The target was a DUF4760 domain-containing protein from Ornithinimicrobium, possibly a single domain of it: MVLGMLLTMEWIDGVLTFVNLGLAGLVGYVASGRRARQSEARAARSAAVTELRVALRALRDVARRWGRSPGVLDEDVRAAVTEWDQVLELHRHRLPHEMSAALRSVRSAAGEVFGISVLAYVLPQFEEAPLVERDETWQDLLVEYVGYVLAHLGRWGDGDHRAGSDVLDFDRWRQRRSAACGEAS

The starting binder was a 125-residue nanobody (VHH): QVQLVESGGGVVQPGRSLRLSCAASGSISSFDHSGWYRQAPGKQRELVASIFTRSGRKNYADSVKGRFTISRDNSKNTMYLQMNSLKPEDTAVYYCYALGMGDSDSSGDEAYLYWGQGTQVTVSS

Computed backbone of the complex, before any changes:
């Protein structure tokens, strides 16, 4: 009787332990799966920020050197804008609305500074149009704006959520900049 | 959805002037970029002049710089090309165009490119 009770209790304890370990394993599996997905999302966002910043720094370098010494070729300008367009389209779905709008406005500003042919990724009809006559003021505005966006993108990538929502597009940034500098017209 | 209508073309003697107009059925101020292309018989289309809505910056082909002036009148929803000191090599069909870059809440930017029907300019003795 005692041996039979011990065998029965040990079997019952074994079944209950197995069931509890199975339930704990399932809960741990679900929780670890959720944490793994969160970790993967953060890594993908960090990689997106890195790729966007690399392309923006390359664009800023080309913009700064265009028509200057040491200079760049017109094709280097077109290539930098095309690469920017491609990297932006790859990652824009990971960005807050205001950040996505600001990054898109870099493309529009580049079209205005360099000419419509730099937008050949979306406007192949204009790919043969020459670059426009250089305007140093607009060139320098683009260079400065890309630096502004780079700073916000870096801060947002580091966890500053306000950097993703308070970033201005090129037009609003330019208006604010003009007001702060006391520039009329 | 947007229509562009050119006018003001014609036949003129060298050294004379013409003013082309491009009237838009929608707000021309809603476009990022607009301008004039021309195509002479047997030649490729050439960008003549352009204007950016945001900055008001104007750009010209070297062949017309100093002779042609692009302008906009937003109250009339019309873009103009003032062509002075016309030369026989300016003979072409002139097309206006307007480009909008979509910044709406919709996913992705779309470039919207509209063309006019063209107006003939002929410069001959």
């Amino acid at each position: 009787m005692v041996l039979g009770m011990l065998l029965t209790m040990e079997w019952i304890d074994g079944v209950l332990t197995f069931v509890n370990l199975g339930l704990a394993g399932l809960v741990g599996y679900v929780a670890s799966g959720r944490r793994a997905r969160q970790s993967e999302a953060r890594a993908a966002r960090s990689a997106a920020v890195t790729e966007l910043r690399v392309a923006l720094r390359a664009l800023r370098d080309v913009a700064r050197r265009w028509g200057r010494s040491p200079g760049v070729l017109d094709e280097d300008v077109r290539a930098a804008v095309t690469e920017w367009d491609q990297v932006l389209e790859l990652h824009r779905h990971r960005l807050p609305h205001e950040m996505s709008a600001a990054l898109r406005s870099v493309r529009s500003a580049a079209g205005e500074v360099f000419g419509i042919s730099v937008l050949a990724y979306v406007l192949p009809q204009f790919e043969e149009a020459p670059l426009v006559e250089r305007d140093e003021t607009w060139q320098d505005l683009l260079v400065e704006y890309v630096g502004y966006v780079l700073a916000h993108l870096g801060r947002w990538g580091d966890g500053d959520h306000r950097a993703g929502s308070d970033v201005l597009d090129f037009d609003r940034w330019r208006q604010r900049r003009s007001a702060a500098c006391g520039e009329a017209s | 959805q947007v229509q562009l209508v050119e006018s003001g073309g014609g036949v003129v003697q060298p050294g004379r002037s013409l003013r082309l107009s491009c009237a838009a059925s929608g707000s021309i101020s809603s476009f990022d970029h607009s301008g004039w292309y021309r195509q002479a018989p047997g030649k490729q289309r050439e960008l003549v002049a352009s204007i950016f809505t945001r900055s008001g910056r104007k750009n010209y082909a070297d062949s017309v710089k100093g002779r042609f002036t692009i302008s906009r009148d937003n109250s009339k929803n019309t873009m103009y090309l003032q062509m002075n000191s016309l030369k026989p090599e300016d003979t072409a069909v002139y097309y206006c165009y307007a480009l909008g870059m979509g910044d709406s809440d919709s996913s992705g930017d779309e470039a919207y490119l509209y063309w006019g029907q063209g107006t003939q300019v002929t410069v001959s003795s």

The site combined helical residues of the target, including Glu112, Ile116, Trp138 and Asp171, with a loop running through Leu123, Phe126 and Glu133. The nanobody's CDR2 lay around Glu112, CDR1 touched Ile116, and CDR3 and the framework met Phe126. Residues are numbered sequentially along each chain, not by an antibody scheme. All structures and outcomes came from a model's prediction and scoring of the interface, and none was confirmed by experiment.

Trial 1 combined H33F in CDR1 with M101L in CDR3, and computed binding went up. The binder's His33 had packed against the target's Ile116, whereas Phe33 also covered Gly111 and Glu112. Met101 had only grazed the target, but Leu101 rested on its Ser108 and Leu119. Closer nonpolar packing probably outweighed the loss of a salt bridge from the binder's Arg54 to Glu112, although neither mutation could be credited alone. Both entered the working design.

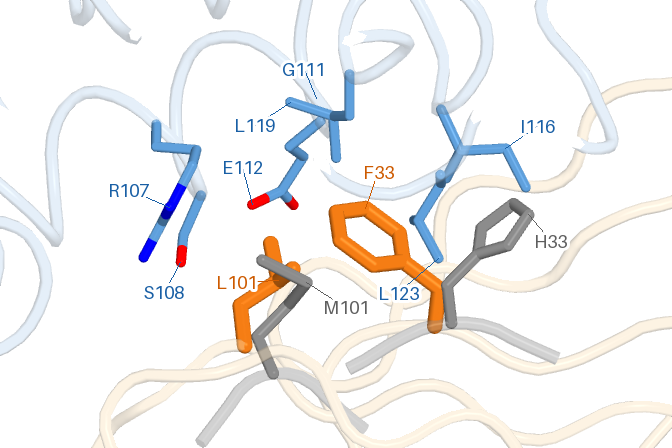
H33F and M101L near the target's Ser108, Gly111, Glu112, Ile116 and Leu119, with old side chains gray, new ones orange and target residues blue. Each close-up shows one of several predicted models, with close polar atoms joined by dashes; some don't hold up in repeat predictions, and the text doesn't count them.

In trial 2, the CDR3 mutation Y97N came out behind in the prediction. The binder's Tyr97 had packed on the target's Ile116, while the small, polar asparagine scarcely reached Phe126. The binder's Leu47 also lost Ile116, and its Phe33 lost Gly111 and Glu112, suggesting that the tyrosine ring supported a wider cluster. Tyr97 was kept.

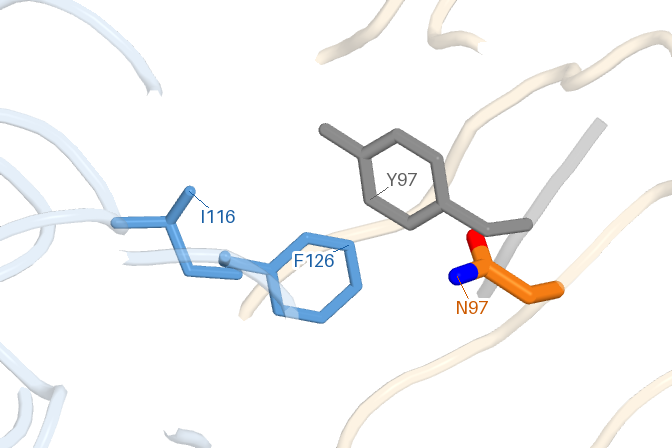
Y97N beside the target's Ile116 and Phe126.

G100N, the CDR3 mutation of trial 3, was predicted to strengthen binding. Neither glycine nor asparagine touched the target consistently, so direct contacts did not explain the gain. Elsewhere, the binder's Phe52 gained packing on the target's Val132, and its Arg54 on Glu112 and Phe170. Replacing a flexible glycine may have changed how the loops settled. Asn100 joined the working design.

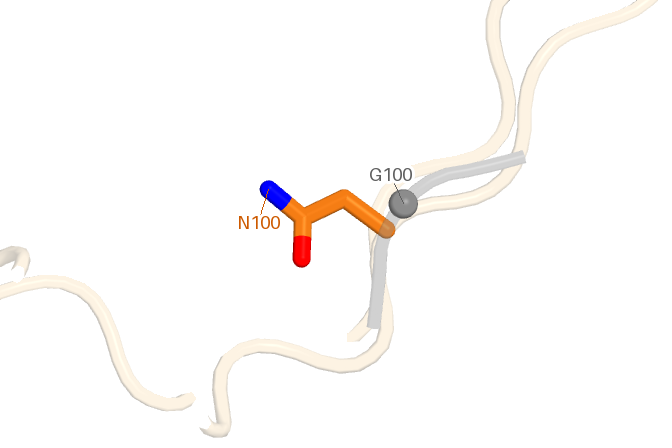
G100N, with no target residue near enough to be drawn.

Trial 4 tested R54D in CDR2, which was inferior by the score. The binder's Arg54 had formed a salt bridge with the target's Asp171 and packed along Glu112, Trp138 and Phe170, despite lying near the like-charged Arg174. The shorter aspartate touched only Asp171, setting one negative charge against another. The position appeared to need both reach and positive charge, and arginine stayed.

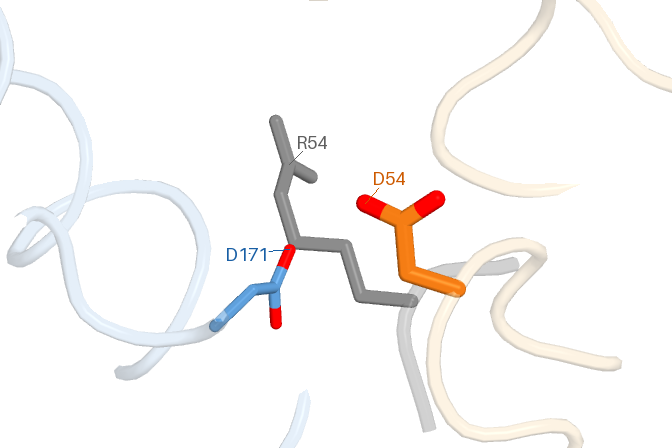
R54D near the target's Asp171, with the old binder laid onto the new pose.

With R57M, also in CDR2, computed binding fell sharply in trial 5. The binder's Arg57 had hydrogen-bonded to the target's backbone at Glu112 and Glu133. Methionine packed on Glu112 and Trp138, but its side chain could not donate hydrogen bonds, and the pose shifted. The arginine had probably fastened the nanobody across two separate stretches of the target chain. The mutation was discarded.

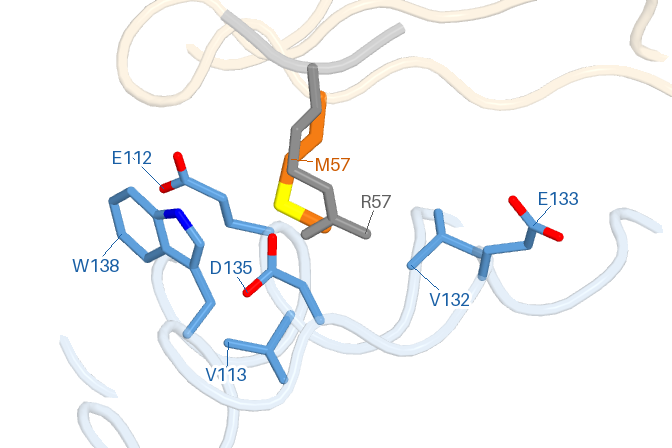
R57M among the target's Glu112, Val132, Glu133 and Trp138.

Trial 6 paired F33R in CDR1 with F52M in CDR2 and was computed to be strongly unfavorable. The binder's Arg33 still touched the target's Ile116 and hydrogen-bonded to the backbone of Gly111, but gave up the packing on Gly111 and Glu112. Met52 retained Glu112 while losing Gly115 and Val132. Flexible chains may have covered this surface less well than flat rings, though the cost could not be divided between them. Both phenylalanines remained.

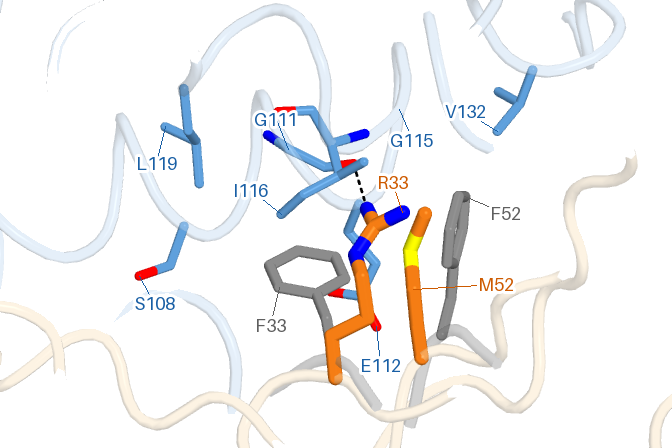
F33R and F52M near the target's Gly111, Glu112, Gly115, Ile116 and Val132.

The CDR2 mutation S55A came out far behind in the prediction for trial 7. The binder's Ser55 had hydrogen-bonded to the target's Glu112 through both backbone and side chain, while packing on Trp138. Alanine kept none of this and only brushed Arg174 in a shifted pose. So large an effect from removing a hydroxyl suggested that the serine helped to position CDR2, and it was retained.

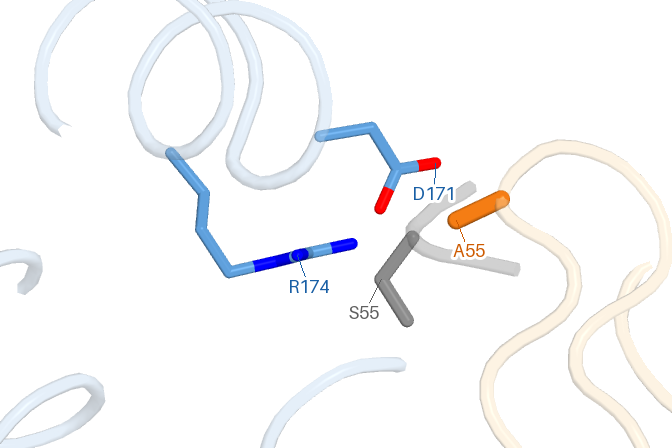
S55A near the target's Asp171 and Arg174, with the old binder laid onto the new pose.

Trial 8 joined R57Q in CDR2 to D109F in CDR3, a pair predicted to weaken binding greatly. The binder's Gln57 hydrogen-bonded to the target's Trp138 instead of the backbone at Glu112 and Glu133. Phe109 spread over Leu88, Arg92, Arg104, Arg107 and Val122, but sacrificed the salt bridge and backbone hydrogen bond that Asp109 had made with Arg92. Broader packing apparently did not repay the lost polar bonds. Either mutation could have been responsible, and neither was kept.

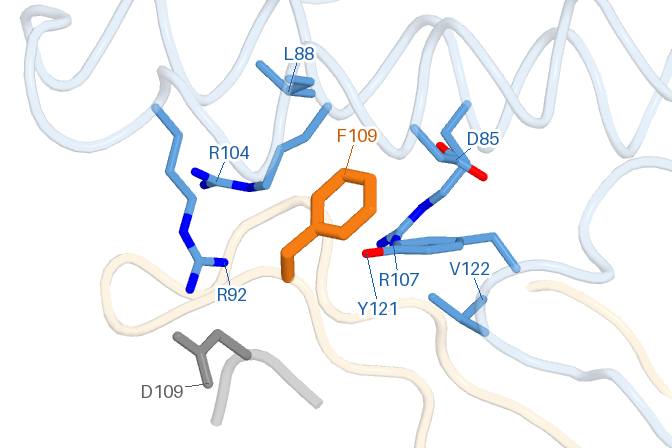
D109F near the target's Leu88, Arg92, Arg104, Arg107 and Val122, with the old binder laid onto the new pose.

Computed binding went down with L101R in trial 9. The binder's Leu101 had packed on the target's Ser108 and Leu119, with its backbone hydrogen-bonded to Arg107. Arginine traded these contacts for a salt bridge to Asp171, and the binder's Asp103 lost a hydrogen bond to Ser108. The new charge pair seemed worth less than keeping CDR3 seated on the helix, and leucine stayed.

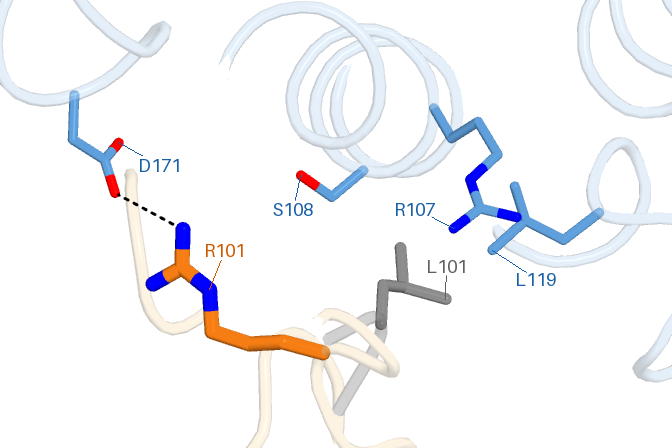
L101R with the target's Arg107, Ser108, Leu119 and Asp171.

Y97E, in trial 10, was markedly inferior by the score. Glutamate packed on the target's Phe126 in place of Ile116, and the binder's Phe33 again lost Gly111 and Glu112. As with asparagine, removing the ring appeared to loosen the surrounding cluster. Placing a charge among nonpolar side chains may have added to the penalty. The working design kept Tyr97.

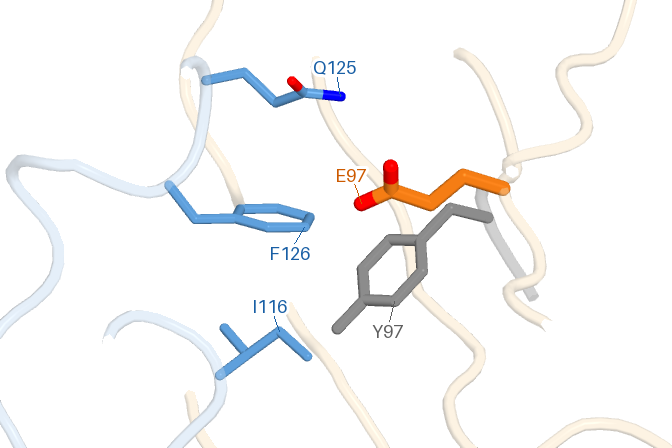
Y97E beside the target's Ile116, Gln125 and Phe126.

Trial 11 introduced S50R in CDR2, which was computed to be highly unfavorable. The binder's Ser50 had made only slight contact with the target's Ile116, and arginine did little more, skimming Ile116, Ala129 and Pro130. Meanwhile, the binder's Leu47 lost Phe126 and its Tyr97 lost Ile116. The long, charged side chain probably crowded this nonpolar patch, and it was rejected.

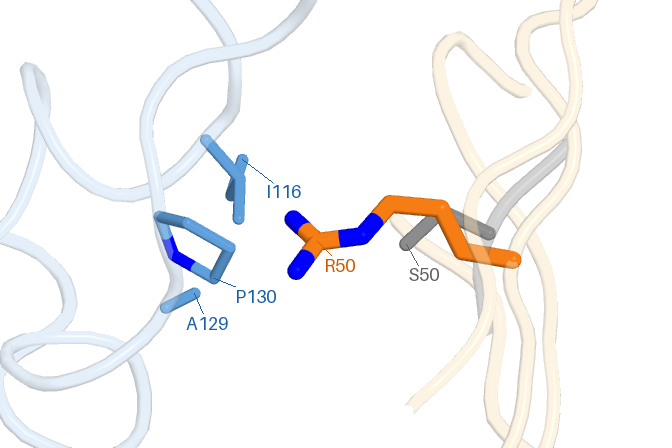
S50R near the target's Ile116, Ala129 and Pro130.

In trial 12, S55L and R57Y together sent computed binding steeply down. They removed both CDR2 side chains that had hydrogen-bonded to the target's Glu112, along with the link to Glu133. The model could not place this nanobody reliably, so no new contacts could be interpreted. The result agreed with the earlier losses at each position, and both mutations were dropped.

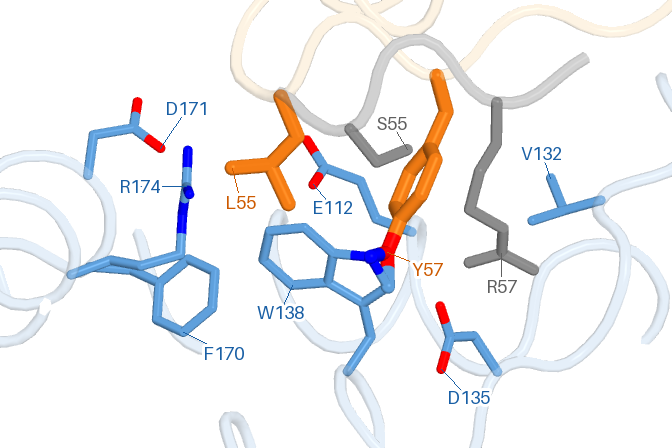
S55L and R57Y with the target's Glu112, Val132, Asp135 and Trp138.

D105P in CDR3 came out ahead in the prediction for trial 13. The binder's Asp105 had formed a salt bridge with the target's Arg172, whereas proline had no lasting contact. Some neighboring CDR3 packing also disappeared. However, the binder's Asp32 gained a hydrogen bond to the target's Ser108, the backbone of its Gly102 bonded to Arg107, and its Arg57 packed on Asp135. Proline restricts the backbone and may have favored a better-fitting loop shape. It was carried into the working design.

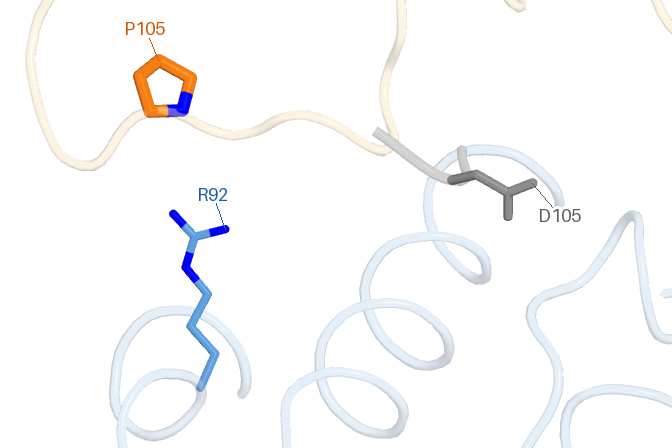
D105P with the target's Arg92, the old binder being laid onto the new pose.

Trial 14 combined the CDR3 mutations S104A and Y112V, which were predicted to weaken binding substantially. The binder's Ser104 had hydrogen-bonded to the target's Glu89, and its Tyr112 had packed on Val122. Alanine merely grazed the target's Arg104, valine found no regular partner, and the pose moved. CDR3 had apparently lost both a polar and a nonpolar support, whose separate value remained unknown. Neither mutation was adopted.

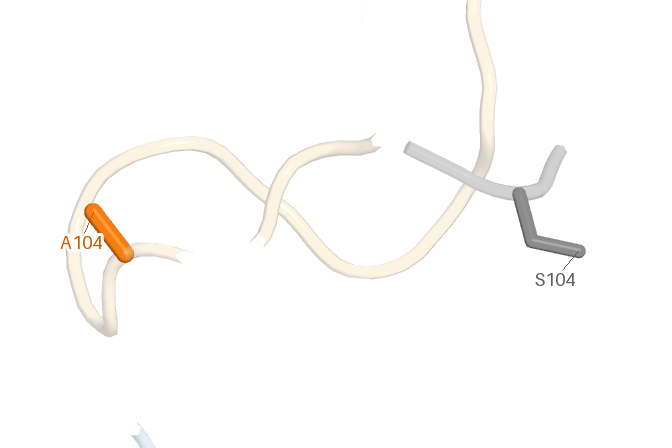
S104A, with the old binder laid onto the new pose and no target residue near enough to be drawn.

R54I proved far inferior by the score in trial 15. Isoleucine touched only the target's Asp171, forfeiting the salt bridge and the packing on Glu112, Trp138 and Phe170. Since this neutral residue also fared poorly, charge repulsion was unlikely to be the whole explanation for the earlier aspartate result. Both replacements lacked the length and positive charge of the binder's Arg54, which stayed.

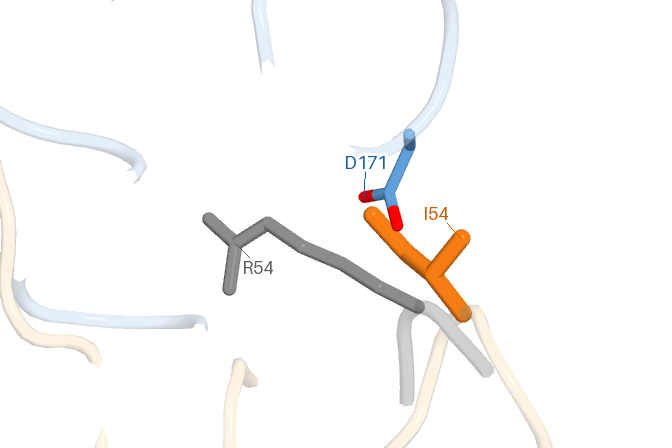
R54I near the target's Asp171, with the old binder laid onto the new pose.

For trial 16, F52W in CDR2 and G102F in CDR3 were computed to be very unfavorable. The binder's Trp52 left the target's Val132 and covered Gly111, Glu112 and Ile116, while its Phe33 lost the first two of these. Phe102 packed on the target's Arg104 but lacked the glycine's backbone hydrogen bonds to Arg107 and Ser108. The pose shifted, perhaps because one or both larger residues did not fit. The working design was unchanged.

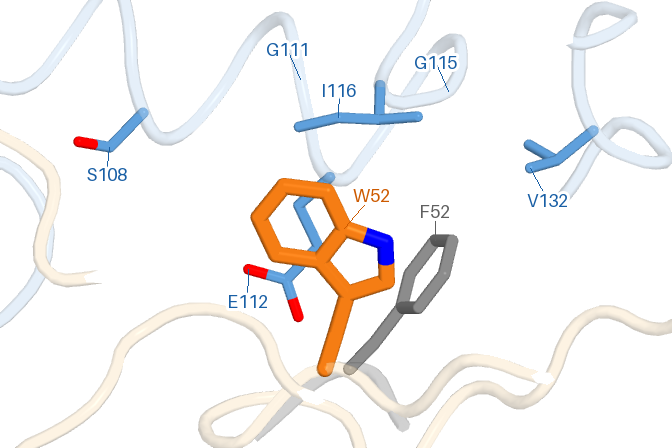
F52W near the target's Gly111, Glu112, Ile116 and Val132.

Trial 17 made the conservative mutation S55T, and computed binding dropped a long way. The binder's Thr55 still hydrogen-bonded to the target's Glu112 through its side chain, but the backbone bond and the packing on Trp138 were lost as the pose changed. Together with the alanine result, this suggested that the position needed a hydroxyl yet had little room for an extra methyl group. Serine was kept.

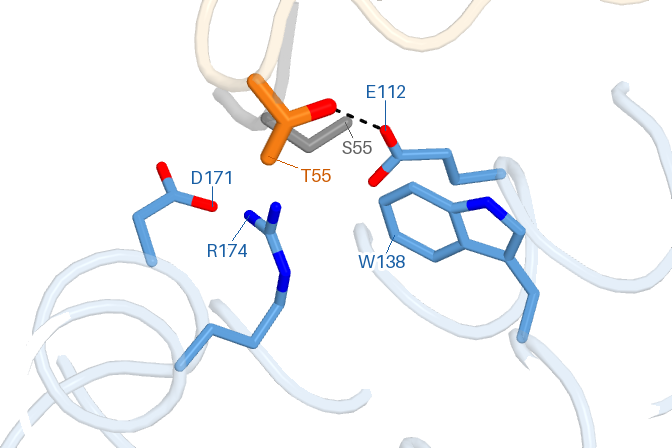
S55T among the target's Glu112, Trp138, Asp171 and Arg174, with the old binder laid onto the new pose.

The best design came from trial 13 and carried H33F, G100N, M101L and D105P. It was far superior to the starting nanobody by the score, and its interface was predicted with confidence.

Its sequence was: QVQLVESGGGVVQPGRSLRLSCAASGSISSFDFSGWYRQAPGKQRELVASIFTRSGRKNYADSVKGRFTISRDNSKNTMYLQMNSLKPEDTAVYYCYALNLGDSPSSGDEAYLYWGQGTQVTVSS

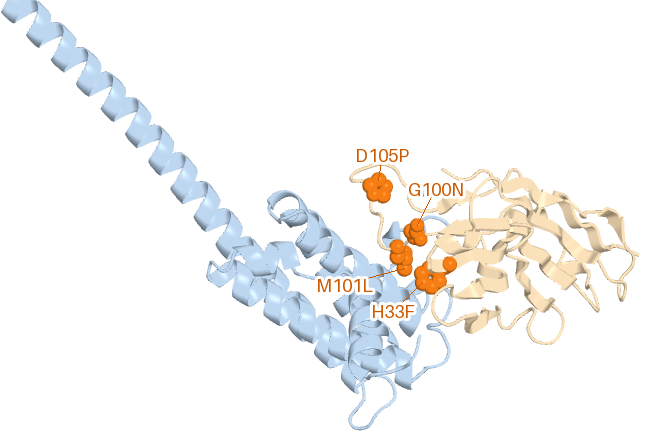
The final complex, with the target pale blue, the binder pale orange and side chains that differ from the start shown as orange spheres.

Overall, the predictions favored a precise polar fit between CDR2 and the region around the target's Glu112. The binder needed a small hydroxyl-bearing side chain at Ser55, a long hydrogen-bond donor at Arg57 to reach the target's backbone, and a long, positive side chain at Arg54 to pair with Asp171. Beside these, the target's Gly111, Ile116, Leu119, Phe126 and Val132 were best covered by aromatic and aliphatic residues: the binder's Phe33, Phe52, Tyr97 and Leu101, supported by framework Tyr37 and Leu47.

In CDR3, the predictions favored Asn100 and Pro105, which probably acted through loop shape. Paired mutations gave less certain support for retaining Gly102, Ser104 and Tyr112. The changes to avoid were replacements at binder positions 54, 55 and 57, even conservative ones, charged side chains at 50, 97 or 101, and new contacts gained at the expense of the established packing and hydrogen bonds.